Editing an antibody Fv against a leucine rich repeat variant

The target is a bacterial leucine rich repeat variant, whose residues carry no prefix here: MGKRKTPEERADEERRYAGASTASSDDEFEPFFTDPNQAIRNVAALNPDASAAVLDRFADDRFWSVRIAVAEHPSTTRETLLRLLETDPRRRGVVHHAARERLEAEGVRFDEDGGIVAE

The starting Fv has a heavy (H:) and a light (L:) chain, each numbered sequentially: VH: EVQLVESGGGLVQPGGSLRLSCAASGFPISVYTIHWVRQAPGKGLEWVASISGYEGTTSYADSVKGRFTISADTSKNTAYLQMNSLRAEDTAVYYCARSLFIPDTPYLKGRGSPIRYWGQGTLVTVSS VL: DIQMTQSPSSLSASVGDRVTITCRASQSINRGLAWYQQKPGKAPKLLIYSAALLQSGVPSRFSGSRSGTDFTLTISSLQPEDFATYYCQQHYSIPLTFGQGTKVEIK

The predicted pose of the binder on its target:
């Protein structure tokens, strides 16, 4: 059972949430890639001002919710979406399927085995 | 294949209670947000309630607060809407729907995401 | 709460017509707007999300655009299967709110 947060710890957490929510330049996003709080990283990935480069960095996040946020973000590039796919069919989870759905909406076709059909 | 199947609709008298079920398949509800959206006959769409499958956070439209309770049972991959103190204006087709998980934080509180998947609905009629 | 004001409430059009439906948000919702199509007795179907992104399987004659808090759904050449009611919906914040709907009828 964790300790009750101090007023200072709560204030620091709220400041980091505010920073993630209001960031607009790539430099402002930098501290959030390594924030220990997965919800703060999720806030940053959901930020509408996150650039394609920022989203590509969040595509490597260990939290599935951050990676789904990347897959659904309008600024995420096709190259980043392709990186979210899982090549091993036994490991295809919710992130893979979110990325596939987005890629299909952008014109990418998939075969019966889940492979991309070359243009 | 993502599917949402509603059940539990029917005829109920004013003041009565009814529980709707939303059975999900093709995805674990524990990683998404589940909504109930209703449509009165001949009327538009109205959001009713949401539950975060991951955090368990719930939200309600003002029109149903205190009367309706949304819940989820991740072991059955099913969401529920318990409707109490039903009124004639609650008469509607009730849809279950899925959207993205959004963390419950001060800076995303109340934020939503597109509703990509809908069930086919279940009719609730509140009539004497 | 964010109000979504949709217009017109109904319109009549012929196959082949260009149809435009508008939706205005009462405050900024960034790009957080979806368009749904609904046919009688059926669930709504997502057409457009994030103001302009086409949902998978939706024909390219459907498009969405944004100018500030004003959003537009356009059907470039109306087809017989497009006669339906259309709803906008902000997906920016809870409570999620819908426009009143636009019924598109055959002329």
């Amino acid at each position: 059972m964790g300790k009750r947060k101090t007023p200072e710890e709560r204030a620091d957490e709220e400041r980091r949430y505010a920073g993630a929510s209001t960031a607009s330049s790539d430099d402002e996003f930098e501290p959030f890639f390594t924030d220990p709080n997965q919800a703060i990283r999720n806030v940053a990935a959901l930020n509408p001002d996150a650039s394609a480069a920022v989203l590509d960095r969040f595509a490597d996040d260990r939290f599935w919710s951050v990676r789904i946020a990347v897959a659904e973000h309008p600024s995420t590039t096709r190259e980043t979406l392709l990186r979210l796919l899982e090549t091993d069919p036994r490991r295809r989870g919710v992130v893979h399927h979110a990325a596939r759905e987005r890629l299909e909406a952008e014109g990418v076709r998939f075969d019966e085995d889940g492979g991309i059909v070359a243009e | 294949e993502v599917q949402l199947v509603e059940s539990g609709g029917g005829l109920v008298q004013p003041g009565g209670s009814l529980r709707l079920s939303c059975a999900a398949s093709g995805f674990p509800i524990s990683v998404y947000t589940i909504h109930w959206v209703r449509q009165a006959p001949g009327k538009g769409l109205e959001w009713v309630a949401s539950i975060s499958g991951y955090e368990g956070t719930t939200s309600y439209a003002d029109s149903v607060k205190g009367r309706f309770t949304i819940s989820a049972d991740t072991s059955k991959n099913t969401a529920y809407l318990q409707m109490n103190s039903l009124r004639a204006e609650d008469t509607a087709v009730y849809y279950c729907a899925r959207s993205l998980f959004i963390p419950d934080t001060p800076y995303l509180k109340g934020r939503g995401s597109p509703i990509r998947y809908w069930g086919q609905g279940t009719l609730v009629t509140v009539s004497s | 709460d964010i109000q979504m004001t949709q217009s017109p409430s109904s319109l009549s059009a012929s196959v082949g017509d260009r149809v435009t439906i508008t939706c205005r948000a009462s405050q900024s919702i960034n790009r957080g707007l979806a368009w749904y199509q609904q046919k009688p007795g059926k669930a709504p179907k997502l057409l457009i999300y994030s103001a302009a992104l086409l949902q998978s399987g939706v024909p390219s004659r459907f498009s969405g655009s944004r100018s500030g808090t004003d959003f537009t759904l356009t059907i470039s050449s109306l087809q017989p299967e497009d006669f339906a009611t259309y709803y906008c919906q902000q997906h920016y914040s809870i409570p999620l709110t819908f426009g009143q709907g636009t019924k598109v009828e055959i002329k």

All structures and binding outcomes below are predictions, with no experimental measurements behind them.

Trial 1. Q: What does L:N30→S do in CDR-L1? A: Predicted affinity stays about the same, and the starting design remains the parent. The asparagine rests against target P48, whereas the shorter serine finds no lasting partner. Elsewhere, H:V2 meets E101, H:Y32 meets I68 and L:Y49 meets P74, which may offset the loss.

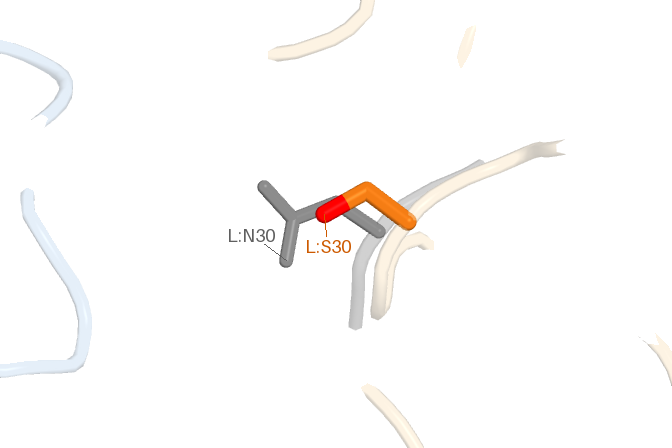
L:N30→S with the old binder laid onto the new pose, the old side chain gray and the new one orange; target residues, blue in close-ups, are too distant to appear here. In every panel, a dashed line is a polar contact in that particular model; the text goes by what most predictions agree on, which may be fewer bonds.

Trial 2. Q: How does H:V31→I fare in CDR-H1? A: The variant is expected to be a much weaker binder and is dropped. Valine fits against target W64 and V94, but with isoleucine the antibody cannot be placed reliably. Both side chains are hydrophobic and branched, so the likely problem is a lack of room for the extra carbon.

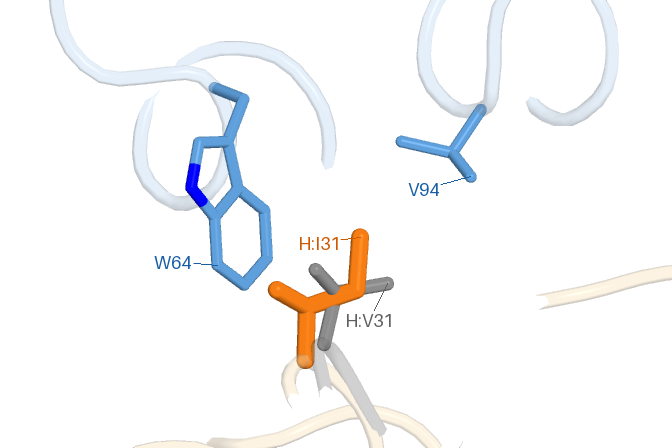
H:V31→I overlaid on the parent's pose, beside target W64 and V94.

Trial 3. Q: What follows when H:Y107→F removes a hydroxyl from CDR-H3? A: Predicted binding is essentially unchanged, and the edit is not kept. Tyrosine lies against target Y17, A18 and S21, while phenylalanine holds no consistent contact. The binder also shifts, and L:N30 leaves P48. The even outcome suggests that these particular contacts are dispensable.

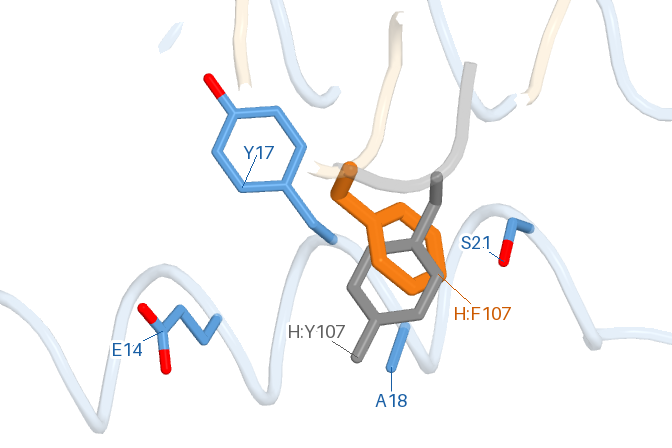
H:Y107→F with target E14, Y17, A18 and S21.

Trial 4. Q: What happens when H:L100→K adds a positive charge to CDR-H3? A: Predicted affinity decreases sharply, so leucine stays. It sits against target I68 and E72, and the lysine variant has no dependable binding arrangement. Although lysine could in principle pair with E72, H:R116 already does so, and burying a charge beside the nonpolar I68 may be costly.

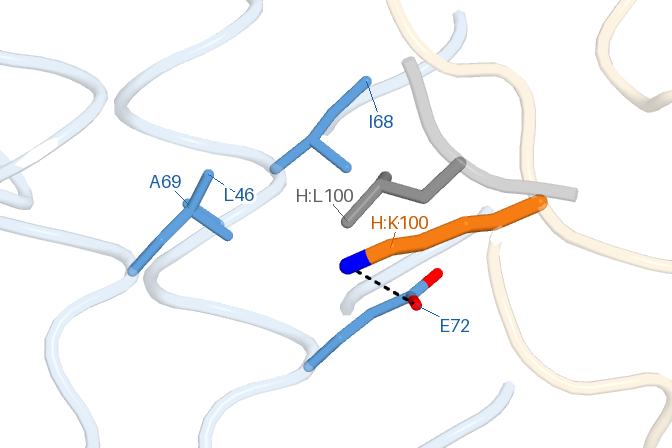
H:L100→K with target L46, I68, A69 and E72.

Trial 5. Q: What comes of H:Y32→R/L:L53→F, in CDR-H1 and CDR-L2? A: The pair is predicted to diminish binding greatly and is discarded. In the parent, H:Y32 grazes target I68 and V94, and L:L53 leans on P74. The variant's placement is too uncertain to assign contacts. A charge near hydrophobic residues or a bulkier ring at P74 could be responsible, but the two effects cannot be separated.

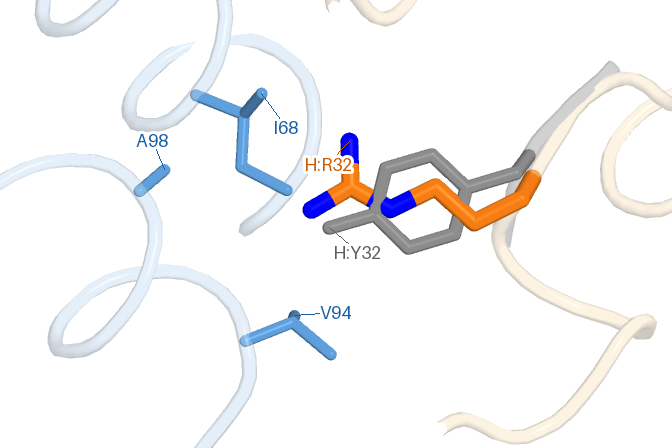
H:Y32→R overlaid on the parent's pose, near target I68, V94 and A98.

Trial 6. Q: How does H:Y32→I/H:L100→K, spanning CDR-H1 and CDR-H3, compare with the parent? A: A far weaker binder is expected, and neither edit is kept. Both original residues lie by target I68, with H:Y32 also near V94 and H:L100 against E72. No convincing complex emerges after the change. The lysine alone has a similar effect in trial 4, so little can be learned about the isoleucine.

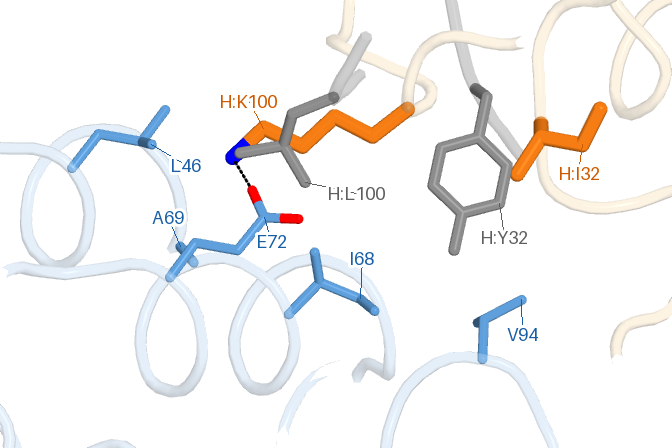
H:Y32→I/H:L100→K with target L46, I68, A69, E72 and V94.

Trial 7. Q: What does the added methyl group of H:S113→T do in CDR-H3? A: Predicted affinity increases, and this variant becomes the parent. Serine has no regular partner, while threonine just reaches target L46, plausibly offering it a little nonpolar surface. Meanwhile H:Y54 loses its hydrogen bond to Q38 and its packing against F63, and L:N30 leaves P48. So light a new contact explains the gain only in part.

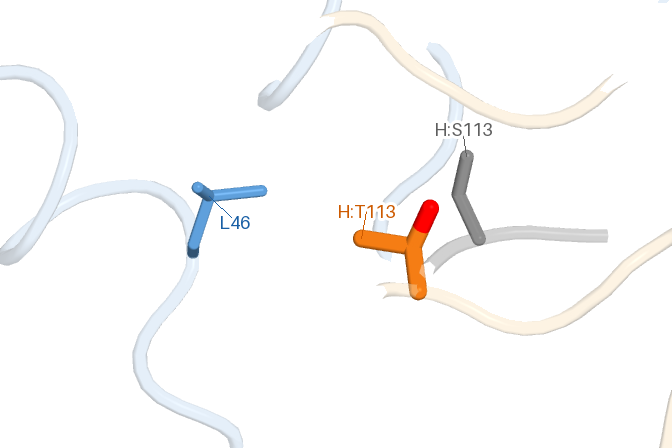
H:S113→T beside target L46.

Trial 8. Q: What does H:V31→I do in CDR-H1 now that the parent carries H:T113? A: It is again predicted to diminish binding severely, and valine is retained. Valine's fit against target W64 and V94 gives way to an unresolved binding mode. The same result in two backgrounds strengthens the inference that space here is tight.

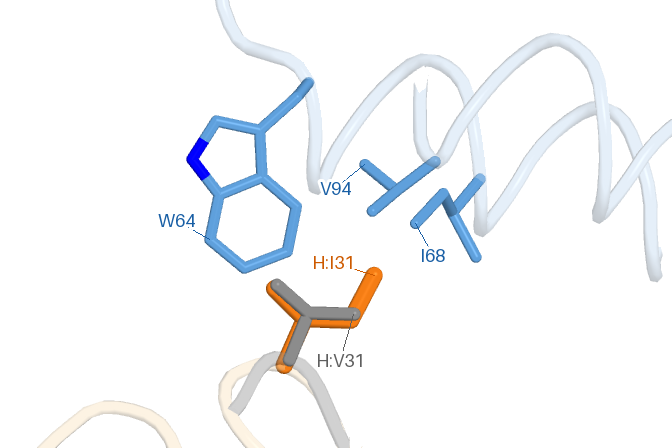
H:V31→I overlaid on the parent's pose, with target W64, I68 and V94.

Trial 9. Q: What is the effect of enlarging two CDR-H3 residues with H:P103→L/H:Y117→W? A: Predicted affinity decreases steeply, and the parent stands. H:P103 nestles against target A39 and N42, and H:Y117 brushes E101, but the variant has no trustworthy position on the target. Losing proline may loosen the loop, or tryptophan may crowd its surroundings; neither edit is tested alone.

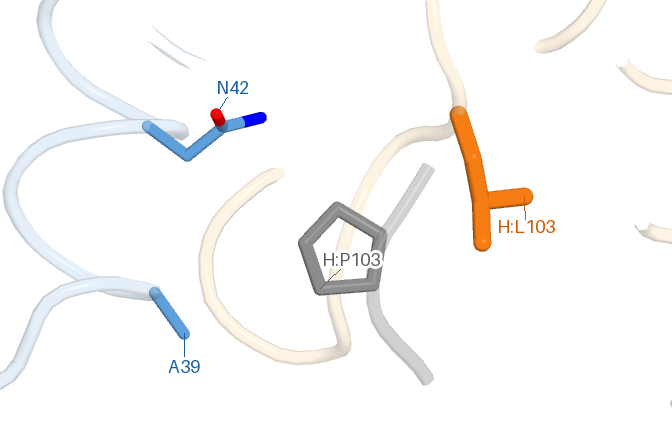
H:P103→L overlaid on the parent's pose, next to target A39 and N42.

Trial 10. Q: What changes when H:F101→Y adds a hydroxyl to CDR-H3? A: The variant is expected to bind about as well as the parent and is not adopted. Phenylalanine contacts target W64 and S65, while tyrosine contacts F63 and S65. Either ring finds an aromatic neighbour, which may explain the even trade.

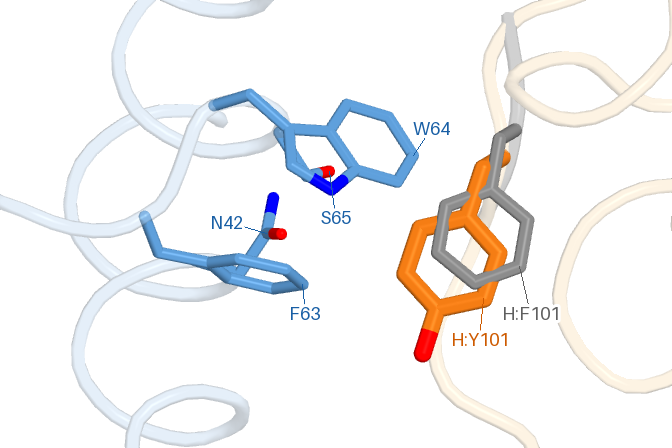
H:F101→Y with target N42, F63, W64 and S65.

Trial 11. Q: How does L:L53→I play out in CDR-L2? A: Predicted affinity holds roughly level, so leucine remains. Both isomers rest on target P74. This loop proline seems content with an aliphatic partner of that size, wherever the side chain branches.

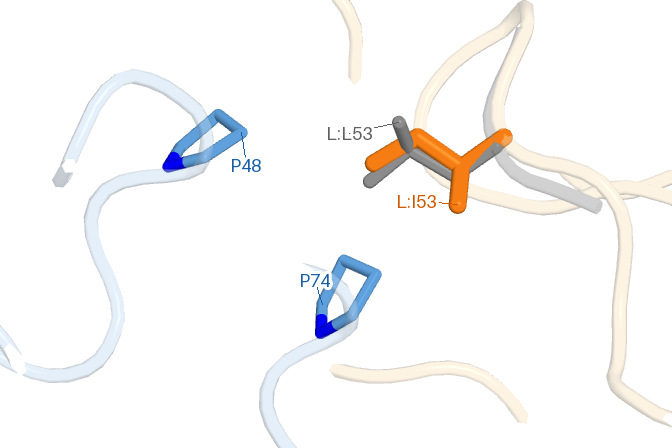
L:L53→I near target P48 and P74.

Trial 12. Q: What if H:F101→I puts an aliphatic side chain in place of this CDR-H3 ring? A: The result is expected to be a weaker binder and is set aside. Isoleucine keeps target W64 but loses S65, and the antibody moves. H:V31 trades W64 for G93 and H97, H:Y32 also meets target H97, H:P28 leaves V94, and the salt bridge from H:R98 to E72 breaks. Since tyrosine is tolerated, a broad aromatic ring probably helps hold the binder in register.

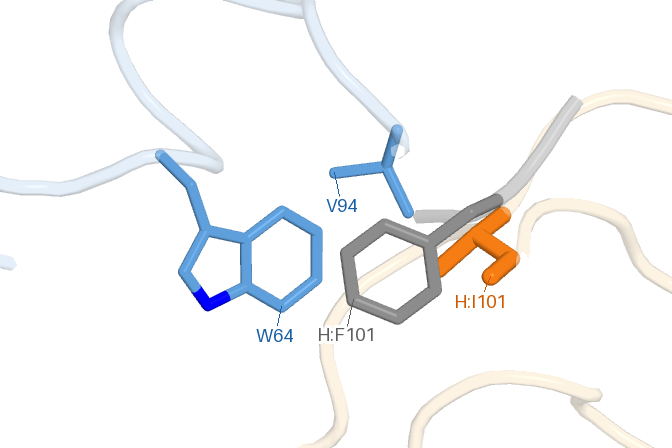
H:F101→I with the old binder laid onto the new pose, beside target W64 and V94.

Trial 13. Q: Where does H:L100→H, in CDR-H3, leave the design? A: Predicted affinity decreases greatly, and the edit is rejected. In this parent, leucine lies against target E72; histidine instead touches L46, I68 and A69. L:L53 gains P48, but H:F101 loses S65 and H:P103 loses N42. Together with the lysine result, this suggests that a polar side chain suits this largely nonpolar patch poorly, even when it makes contacts there.

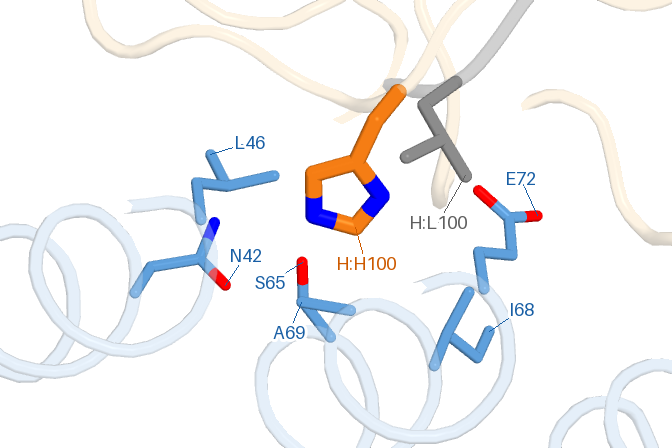
H:L100→H among target N42, L46, S65, I68, A69 and E72.

Trial 14. Q: What results from H:P28→F in CDR-H1? A: The edit is predicted to boost binding and joins the parent. Proline sits against target V94, which phenylalanine only skims. Elsewhere H:Y32 settles onto I68, and H:P103 loses N42. The ring's own contact does not explain the gain; replacing proline may let the loop seat itself differently.

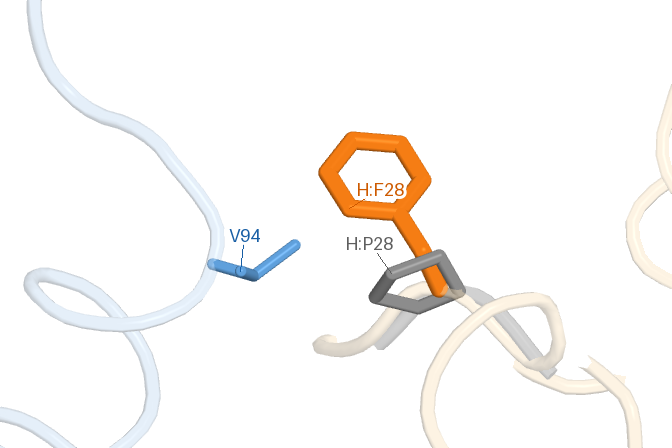
H:P28→F beside target V94.

Trial 15. Q: How does the design respond to H:V31→I/H:I102→R, in CDR-H1 and CDR-H3? A: It is expected to be a much weaker binder, and both edits are left behind. The parent's H:V31 contacts target W64 and V94, and H:I102 lightly touches L46. The variant yields no credible docked structure. H:V31→I alone is enough for such a drop in earlier parents, so the arginine's effect remains unknown.

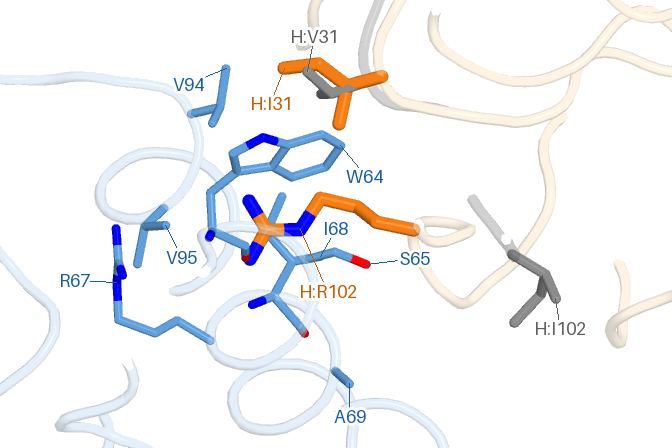
H:V31→I/H:I102→R overlaid on the parent's pose, with target residues including W64, S65, I68 and V94.

Trial 16. Q: What does H:R111→P do within CDR-H3? A: This variant is expected to be a stronger binder and takes over as the parent. Arginine only grazes target Y17 and S21, whereas proline presses against V43, and H:P103 regains N42. A compact nonpolar ring suits valine, and proline's restricted backbone may also steady the long loop.

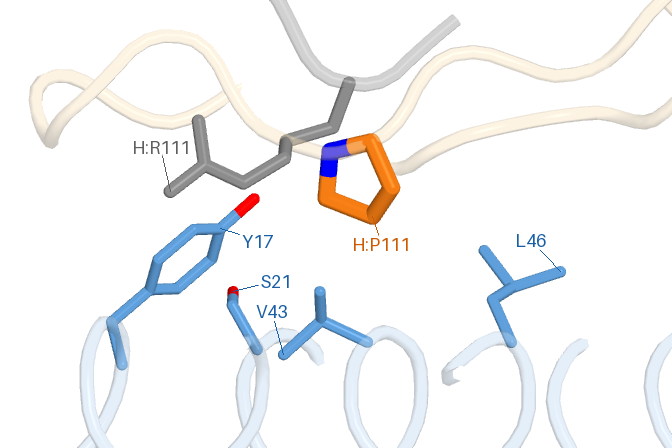
H:R111→P with target Y17, S21, V43 and L46.

Trial 17. Q: What happens with H:G53→P/L:S56→Y, in CDR-H2 and CDR-L2? A: Predicted affinity increases, and both edits are carried forward. Neither glycine nor proline at H:53 has a persistent target contact. At L:56, serine is in marginal contact with target A105, while the longer tyrosine lies against E106. The gain could come from that packing, from a stiffer CDR-H2, or from both.

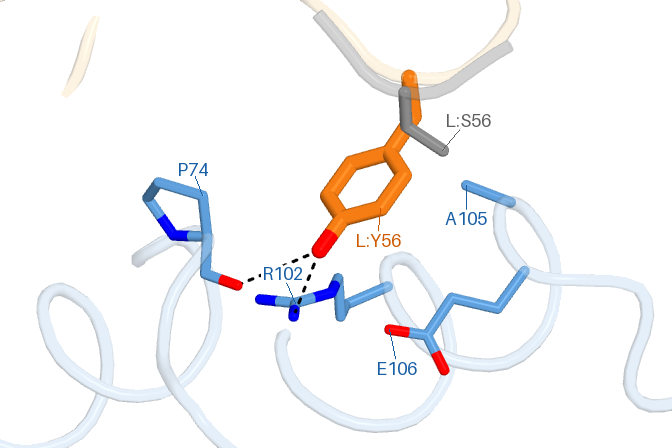
L:S56→Y with target P74, R102, A105 and E106.

The best design overall comes from trial 17 and carries H:P28→F/H:G53→P/H:R111→P/H:S113→T/L:S56→Y. It is expected to be a much stronger binder than the starting Fv, and its interface is modelled with confidence.

Its sequence is: VH: EVQLVESGGGLVQPGGSLRLSCAASGFFISVYTIHWVRQAPGKGLEWVASISPYEGTTSYADSVKGRFTISADTSKNTAYLQMNSLRAEDTAVYYCARSLFIPDTPYLKGPGTPIRYWGQGTLVTVSS VL: DIQMTQSPSSLSASVGDRVTITCRASQSINRGLAWYQQKPGKAPKLLIYSAALLQYGVPSRFSGSRSGTDFTLTISSLQPEDFATYYCQQHYSIPLTFGQGTKVEIK

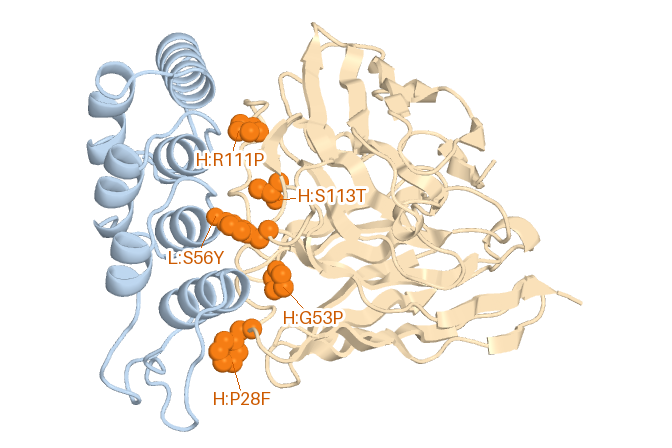
The whole final complex, with the target pale blue, the binder pale orange and the side chains that differ from the start as orange spheres.

Q: What does this target want from a binder? A: The predictions favor closely fitted hydrophobic packing around target W64, I68 and V94. That means valine at H:31, leucine at H:100 and an aromatic ring, either phenylalanine or tyrosine, at H:101, with H:F28, H:Y32 and H:Y54 around them. Along the helical surface bearing A39, N42, V43 and L46, they favor the compact side chains of H:P103, H:P111 and H:T113.

Charged and polar contacts accompany this packing in the final model, although no single edit tests them. H:R98 forms salt bridges with target E72 and E101, H:R116 with E72, and L:R31 with D49, while H:Y117 hydrogen-bonds to E101. Leucine or isoleucine serves at L:53 against P74, and L:Y56 and H:P53 are supported only as a pair. L:N30 and H:Y107 appear tolerant of conservative changes.

The predictions argue against enlarging H:V31 even to isoleucine, placing lysine or histidine at H:100, and exchanging the ring at H:101 for isoleucine. They also disfavor H:Y32→R/L:L53→F and H:P103→L/H:Y117→W, without showing which member of each pair is responsible.